# Minibinder design against a bacterial UBC core domain-containing protein

Target sequence: MEAIEELRQTFSDGTVTFDSDGAGGAWVTINAVDLGPVYEQETSWIAFQITFPYPEADVYPLFVRPDLRRKDGAAHRDGFQSVTWGPHGVPGTQLSRRSNRLDPAIDTAATKVLKVLKWLNEQ

Starting binder sequence: MPTEEEIRVAAIREAYRSLGLPVPSRSIKRPDEFDYSSLSPNTVRDLLLAAEIFFRRRLRAAQ

Predicted structure:
């Protein structure tokens, strides 16, 4: 699927894997993305579902490592939640960043991931 | 038919919009005219990655 190829081209330093969601979409994982200077951890995996209506449906929510921790010791701001996610009940931190102005003709899963990573760096 | 340079400028402008940044003026005509100095290095990296996505998509559409 073209979204997976675009993710692989964009995040070429990591491995992109996916599995069918059983409903015409996919669960996708990028095994390593940089978290930036806010967090104790330098990297995390990032996972999300590309659902059957994509690109008409937003890629939302996204998930990262369950032990995500700020360097300053403060609690996470709004938009973070400890959860179990996905078809196998994996522990994770949910990132709840809806796209308020989704443009299905232009916006992609890869550009959404970049937008969320920018948001993480701005925490 | 737009030049590769014009496609690149349009792609960079789309990347600004996509990342929620104020979109630079349409008076910018060449890719090297964009000023990134107010943006953090991580933001510049993400912007250029997004711009490459939009550039490749526009090139494919022109083929």
């Amino acid at each position: 699927m073209e979204a997976i190829e675009e993710l692989r081209q964009t995040f070429s330093d990591g491995t992109v894997t996916f599995d069918s969601d059983g409903a015409g979409g996919a669960w996708v994982t990028i095994n390593a993305v940089d978290l930036g200077p806010v967090y104790e951890q330098e990297t995390s995996w990032i996972a999300f579902q590309i659902t059957f209506p994509y690109p008409e449906a937003d890629v939302y929510p996204l998930f990262v490592r369950p032990d995500l921790r700020r360097k300053d010791g403060a609690a996470h701001r709004d938009g973070f939640q400890s959860v179990t996610w996905g078809p196998h009940g994996v522990p994770g931190t949910q990132l709840s960043r809806r796209s308020n102005r989704l443009d299905p003709a232009i916006d992609t899963a890869a550009t959404k991931v970049l937008k969320v990573l920018k948001w993480l760096n701005e925490q | 038919m737009p030049t590769e340079e014009e496609i690149r400028v349009a792609a960079i402008r789309e990347a600004y919009r996509s990342l929620g940044l104020p979109v630079p003026s349409r008076s910018i005509k060449r890719p090297d005219e964009f000023d990134y100095s107010s943006l953090s290095p991580n933001t510049v990296r993400d912007l250029l990655l997004a711009a490459e996505i939009f550039f490749r998509r526009r090139l494919r559409a022109a083929q």

Every structure here is predicted, and every verdict on binding is computed from those models, not measured.

## The binder's loop and helices

Trial 1 puts lysine in place of Ser27 in the binder's loop, and predicted binding stays about the same. The starting design has no reliably modelled position on the target, and the lysine finds no consistent partner. The starting design remains the incumbent, the best so far and the base for the next swap.

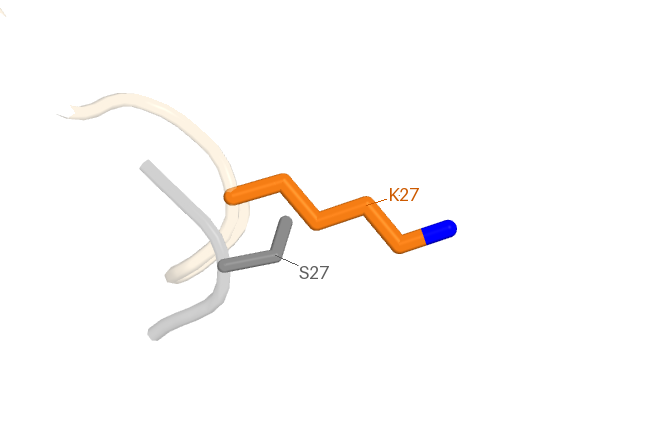
Lysine (orange) in place of Ser27 (gray), with no target residue (blue in other close-ups) near enough to draw. The close-ups each come from a single predicted structure, whose polar contacts are dashed; a bond that most other predictions lack is treated as absent in the text.

In trial 2, valine in place of Leu19, in the binder's first helix, is predicted to bind worse. Neither version settles convincingly on the target, so contacts cannot explain the drop. Leu19 stays.

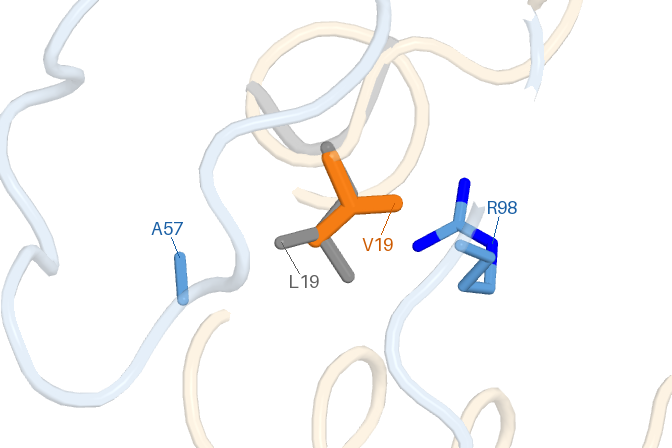
Valine in place of Leu19 near target Ala57 and Arg98, with the old binder overlaid on the new pose.

Valine in place of Ile53, in the binder's second helix, is expected to help in trial 3. Where the earlier placement was uncertain, Val53 now rests against target Thr111. Valine is still branched and nonpolar but one carbon smaller, which may let the helices approach more closely. This design becomes the incumbent.

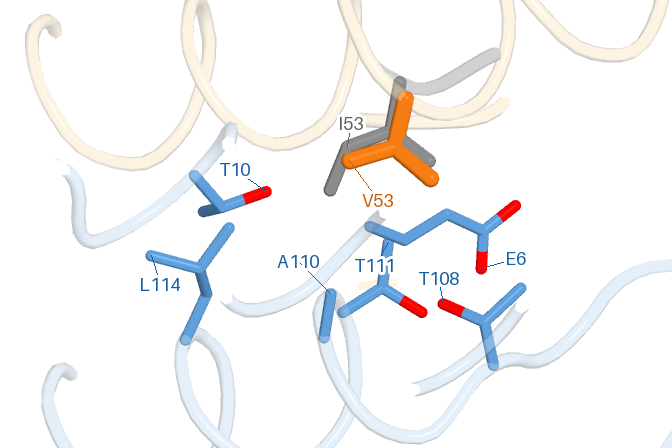
Valine in place of Ile53, among target Glu6, Thr10, Thr111 and Leu114.

Trial 4 tries alanine in place of Ser18, in the first helix, and is predicted to bind far worse. The serine only grazes target Thr111 and Lys115, yet with alanine the binder has no dependable placement. The hydroxyl may matter more than those faint contacts suggest, and Ser18 is retained.

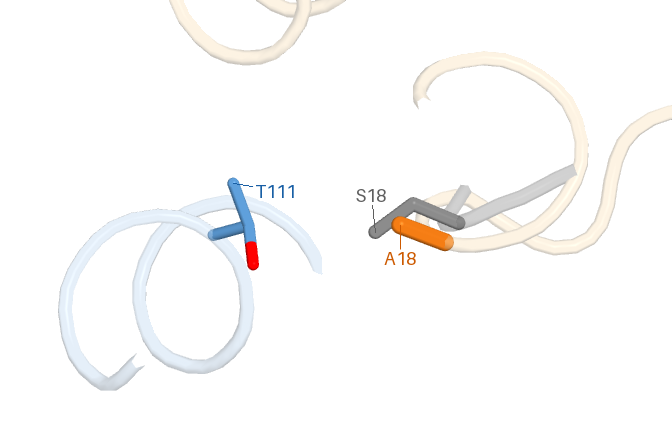
Alanine in place of Ser18, beside target Thr111.

## Along the binder's second helix

With tyrosine in place of Asp46, trial 5 is predicted to bind far better. The aspartate merely brushes target Leu114 and Lys118. The tyrosine lies against target Leu114, Leu117, Lys118 and Asn121 and hydrogen-bonds to that asparagine. Binder Asn42 and Thr43 also gain packing, against target Asn121 and Lys118 respectively. The ring probably covers nonpolar surface that a short, charged side chain cannot, while still offering a polar tip. The swap is carried forward.

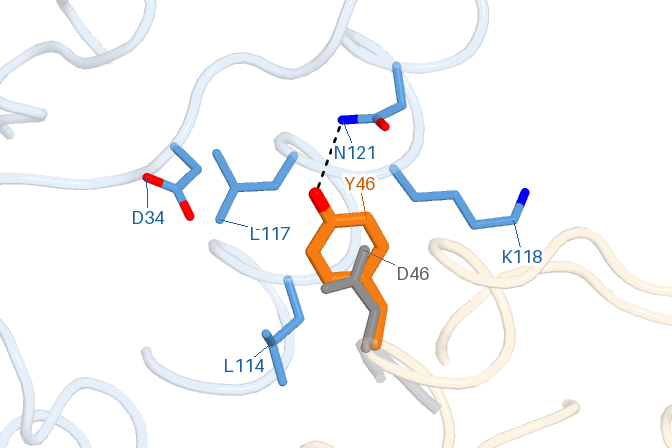
Tyrosine in place of Asp46, with target Leu114, Leu117, Lys118 and Asn121.

Proline in place of Arg57, in trial 6, is expected to hurt badly. The arginine forms salt bridges with target Glu2 and Glu6 and leans on Glu6 and Thr108, whereas proline holds no lasting contact. Lost charge pairing and proline's tendency to break helices could both contribute. The incumbent stands.

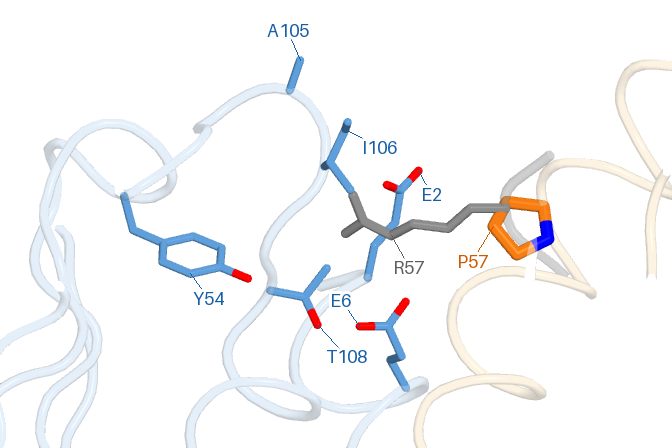
Proline in place of Arg57, near target Glu2, Glu6 and Thr108.

Trial 7 places valine at the binder's Asn42 and is predicted to bind much worse. The asparagine both touches and hydrogen-bonds to target Asn121. Valine touches target Gly36 and Asn121, but its side chain cannot make that bond. Binder Glu14, Thr43 and Tyr46 each lose a contact, although Val53 gains one with target Glu6. The swap is dropped.

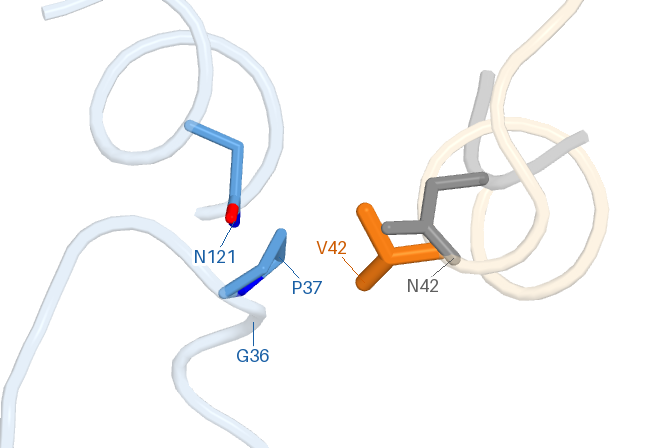
Valine in place of Asn42, with target Gly36, Pro37 and Asn121.

In trial 8, glutamate in place of Thr43 is expected to hurt. Threonine's packing against target Lys118 gives way to a salt bridge with it, and the binder sits differently. The charge pair apparently does not repay the rearrangement, so Thr43 stays.

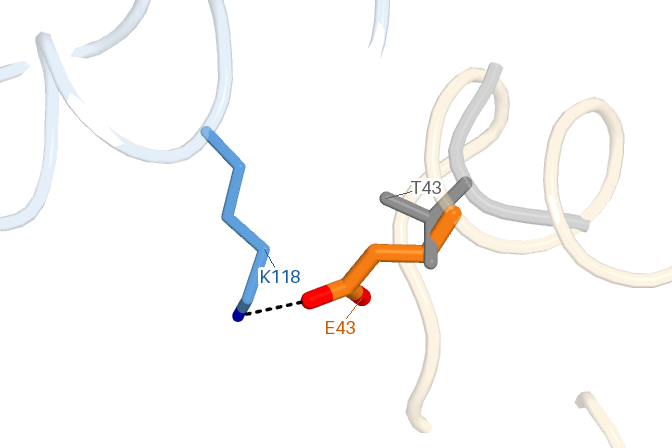
Glutamate in place of Thr43 beside target Lys118, with the old binder overlaid on the new pose.

## The two ends of the target's last helix

Glutamate in place of the binder's Ser18 is predicted to bind far worse in trial 9. The serine sits lightly against target Asp107, Thr111 and Lys115. Glutamate pairs with Lys115 but brings its negative charge near Asp107, and the binder shifts position. Repulsion is a plausible cause, and the incumbent is unchanged.

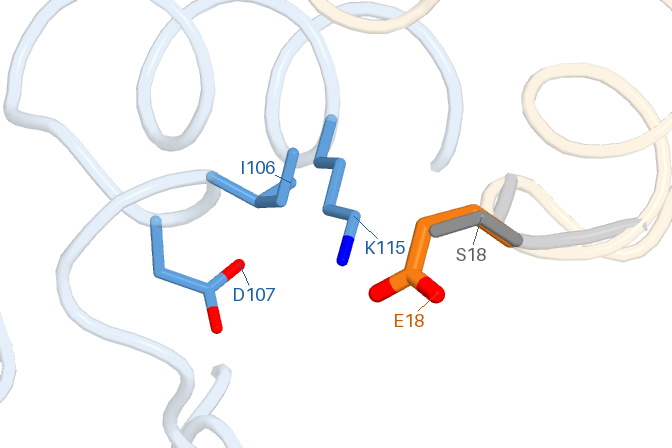
Glutamate in place of Ser18 near target Asp107 and Lys115, with the old binder overlaid on the new pose.

Trial 10, with tyrosine in place of Asn42, is expected to hurt greatly. The ring meets target Gly36, Pro37 and Asn121, but the hydrogen bond to Asn121 disappears. Binder Glu14 and Thr43 lose packing, while Val53 gains some. Valine and tyrosine differ widely in size yet both forfeit this bond, which suggests that asparagine's amide is what counts. Asn42 is kept.

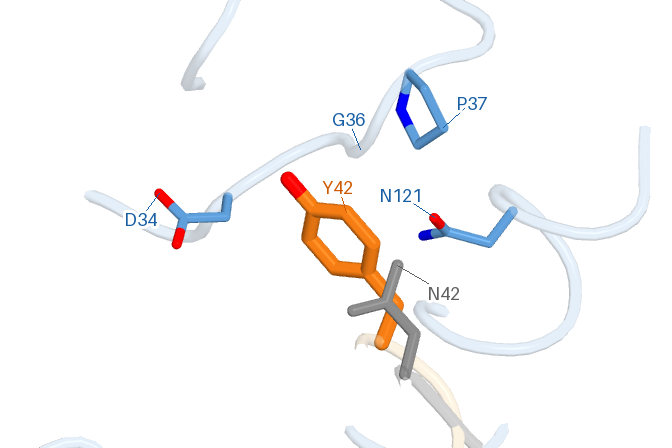
Tyrosine in place of Asn42, with target Asp34, Gly36, Pro37 and Asn121.

In trial 11, leucine in place of Phe54, in the second helix, is predicted to bind better. Both side chains contact target Ile106 and Thr111, so the differences lie elsewhere. Binder Ser18 gains hydrogen bonds to target Asp107 and Thr111, and binder Ala50 settles against that threonine. Binder Leu19 loses its hold on target Lys118, and binder Arg45 its salt bridge with target Asp34. The smaller leucine may let both helices close around Thr111. This is the new incumbent.

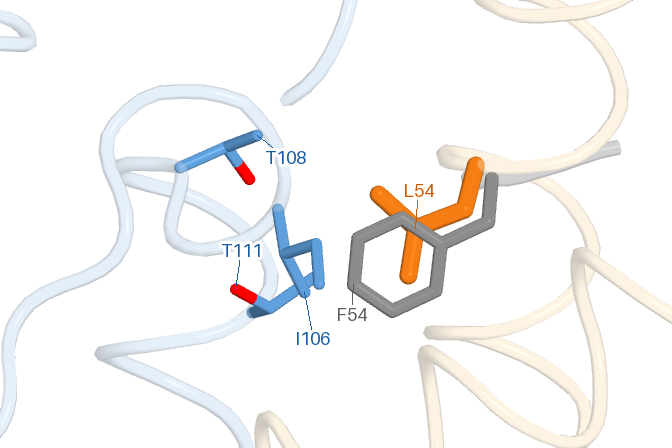
Leucine in place of Phe54, with target Ile106, Thr108 and Thr111.

## The binder's first helix and its neighbours

Aspartate in place of Leu19 is expected to hurt severely in trial 12. Leucine lies against target Leu114 and Lys115, while aspartate turns to a salt bridge with target Lys118. Despite new contacts elsewhere, binder Ser18 loses its hydrogen bond to target Thr111, and binder Asn42 its bond to target Asn121. A charge seems a poor substitute for nonpolar cover here, and Leu19 stays.

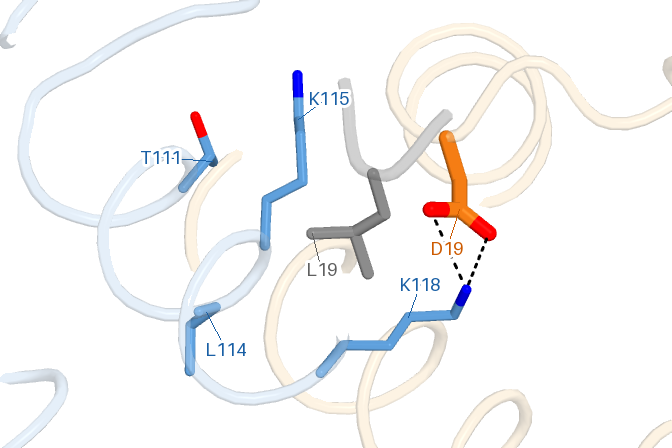
Aspartate in place of Leu19, with target Leu114, Lys115 and Lys118.

Trial 13 puts aspartate in place of Glu14, with little change in predicted binding. Either acid touches target Ile106, so the extra length appears unimportant. The incumbent keeps Glu14.

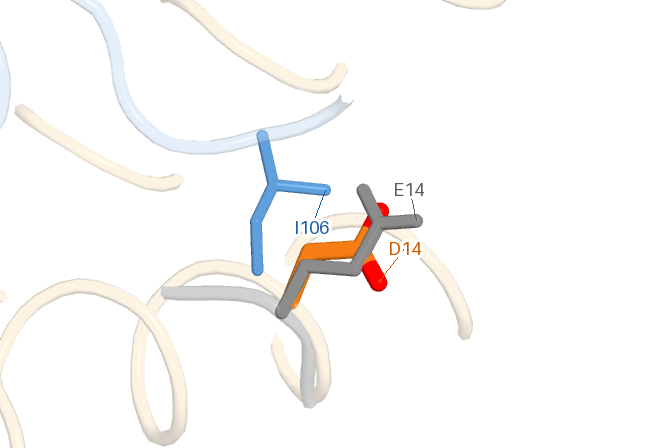
Aspartate in place of Glu14, beside target Ile106.

With tyrosine in place of Ala50, in the second helix, trial 14 is predicted to bind worse. Alanine touches only target Thr111, and tyrosine adds Leu114 and Lys115. However, binder Ser18 loses its hydrogen bonds, and binder Leu19 moves from target Leu114 toward Lys118. The ring probably crowds the first helix, a cost that the restored salt bridge from binder Arg45 does not offset. The swap is set aside.

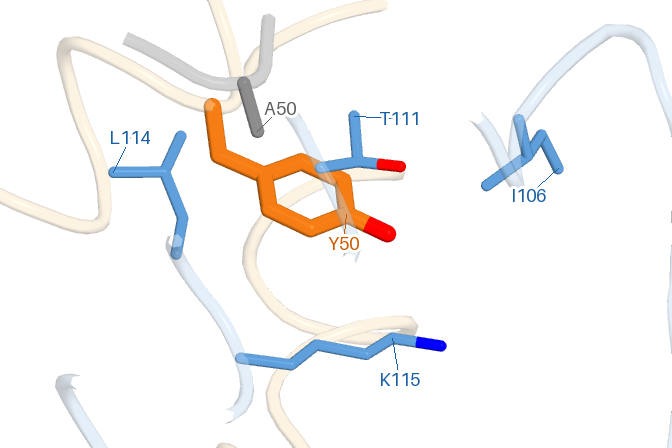
Tyrosine in place of Ala50, with target Thr111, Leu114 and Lys115.

Asparagine in place of Leu21, in the binder's loop, is expected to make little difference in trial 15. Packing against target Lys118 becomes a hydrogen bond to it. Lysine offers both a nonpolar stem and a charged tip, which may make this an even trade. Leu21 remains.

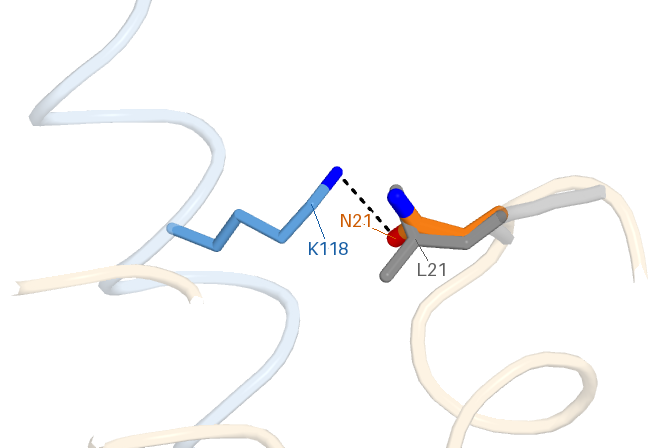
Asparagine in place of Leu21, beside target Lys118.

In trial 16, lysine in place of Glu14 leaves predicted binding roughly level. Contact with target Ile106 survives the charge reversal, suggesting that it depends on the side chain's carbon atoms. The incumbent holds.

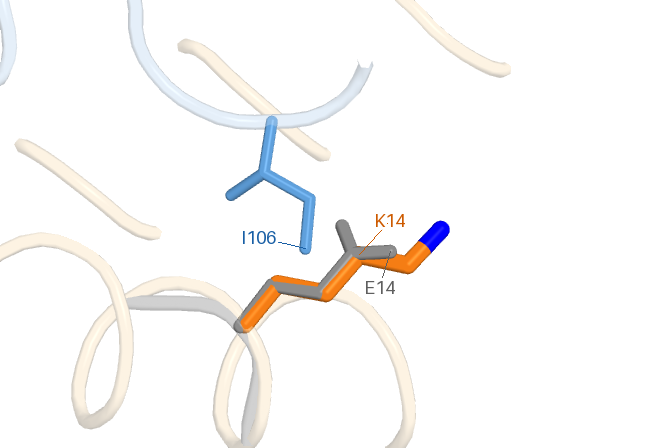
Lysine in place of Glu14, beside target Ile106.

Trial 17 revisits glutamate in place of Ser18, now alongside Leu54, and is predicted to bind worse. Serine hydrogen-bonds to target Asp107 and Thr111. Glutamate keeps the Thr111 bond and adds packing and a salt bridge with target Lys115, but again sets like charges together at Asp107. Binder Leu19 and Ala50 also slip off target Leu114 and Thr111 respectively. Repulsion and bulk probably outweigh the gains, so Ser18 stays.

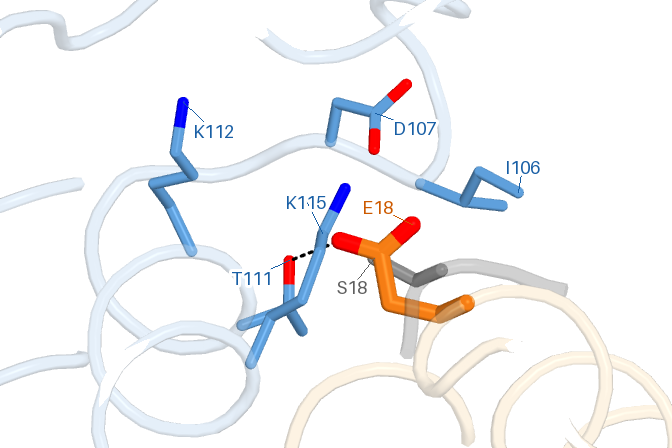
Glutamate in place of Ser18, with target Asp107, Thr111 and Lys115.

Tryptophan in place of Leu19, in trial 18, is expected to hurt a great deal. It keeps leucine's contacts with target Leu114 and Lys115 and also reaches Lys118. Binder Leu21 loses that lysine, however, and binder Ser18 loses its bond to target Thr111. The large ring seems to displace its neighbours, and the swap is not kept.

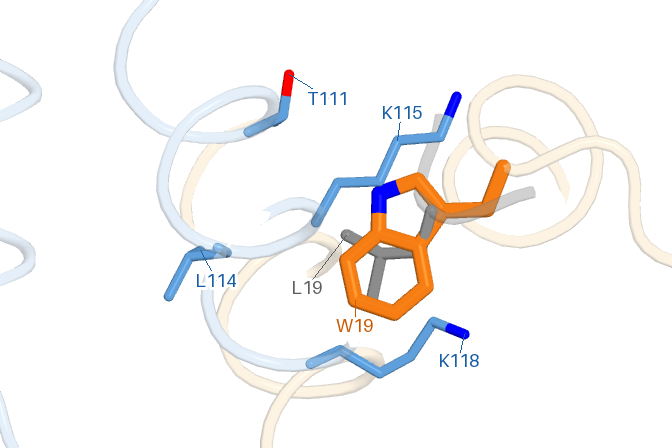
Tryptophan in place of Leu19, with target Leu114, Lys115 and Lys118.

Trial 19 puts methionine in place of Ala50 and is predicted to bind far worse. Methionine extends alanine's contact with target Thr111 to Leu114. As with tyrosine, binder Ser18 loses its hydrogen bonds and binder Leu19 leaves target Leu114, again suggesting crowding. The contacts do not explain why methionine fares worse than the larger tyrosine. Ala50 stays.

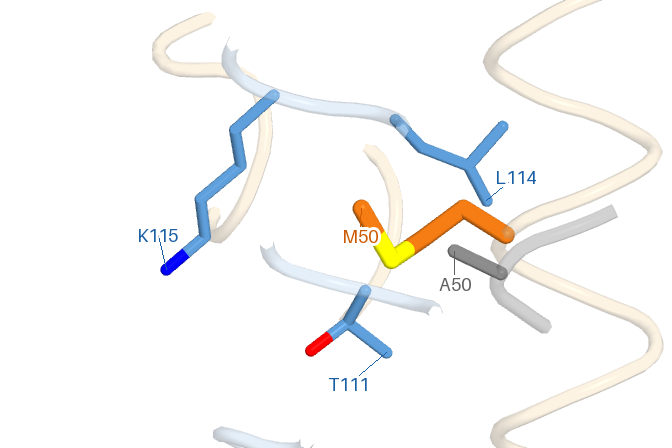
Methionine in place of Ala50, with target Thr111, Leu114 and Lys115.

## The whole interface

The best design comes from trial 11 and carries tyrosine in place of Asp46, valine in place of Ile53 and leucine in place of Phe54. It is predicted to bind far better than the start, with a confidently modelled interface.

Final binder sequence: MPTEEEIRVAAIREAYRSLGLPVPSRSIKRPDEFDYSSLSPNTVRYLLLAAEVLFRRRLRAAQ

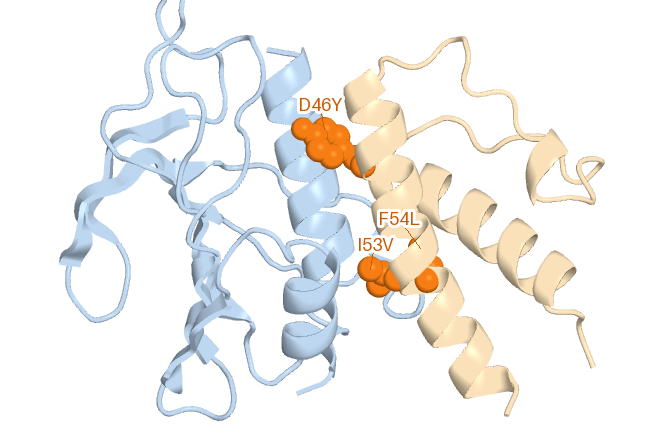
The final complex, with the target pale blue, the binder pale orange and the changed side chains as orange spheres.

The predictions favor a binder that covers the target helix from Thr111 to Asn121 with closely fitted side chains. On the binder, that means tyrosine at 46, leucine at 19, a small alanine at 50, and modest nonpolar residues at 53 and 54.

They also favor specific polar partners around this core: a small hydroxyl at binder position 18 for target Asp107 and Thr111, and an amide at 42 for target Asn121. Arginine at binder position 57 suits target Glu2 and Glu6, though only proline is tried against it. Binder Arg17 and Arg60 pair with target Asp103 and Glu2 respectively, but remain untested. Binder positions 14 and 21 tolerate the swaps tried.

The models disfavor acidic residues at binder positions 18, 19 and 43, extra bulk at 19 and 50, and proline at 57. In these predictions, a swap that adds contacts or a salt bridge still loses ground when it disturbs the hydrogen bonds of binder Ser18 or Asn42.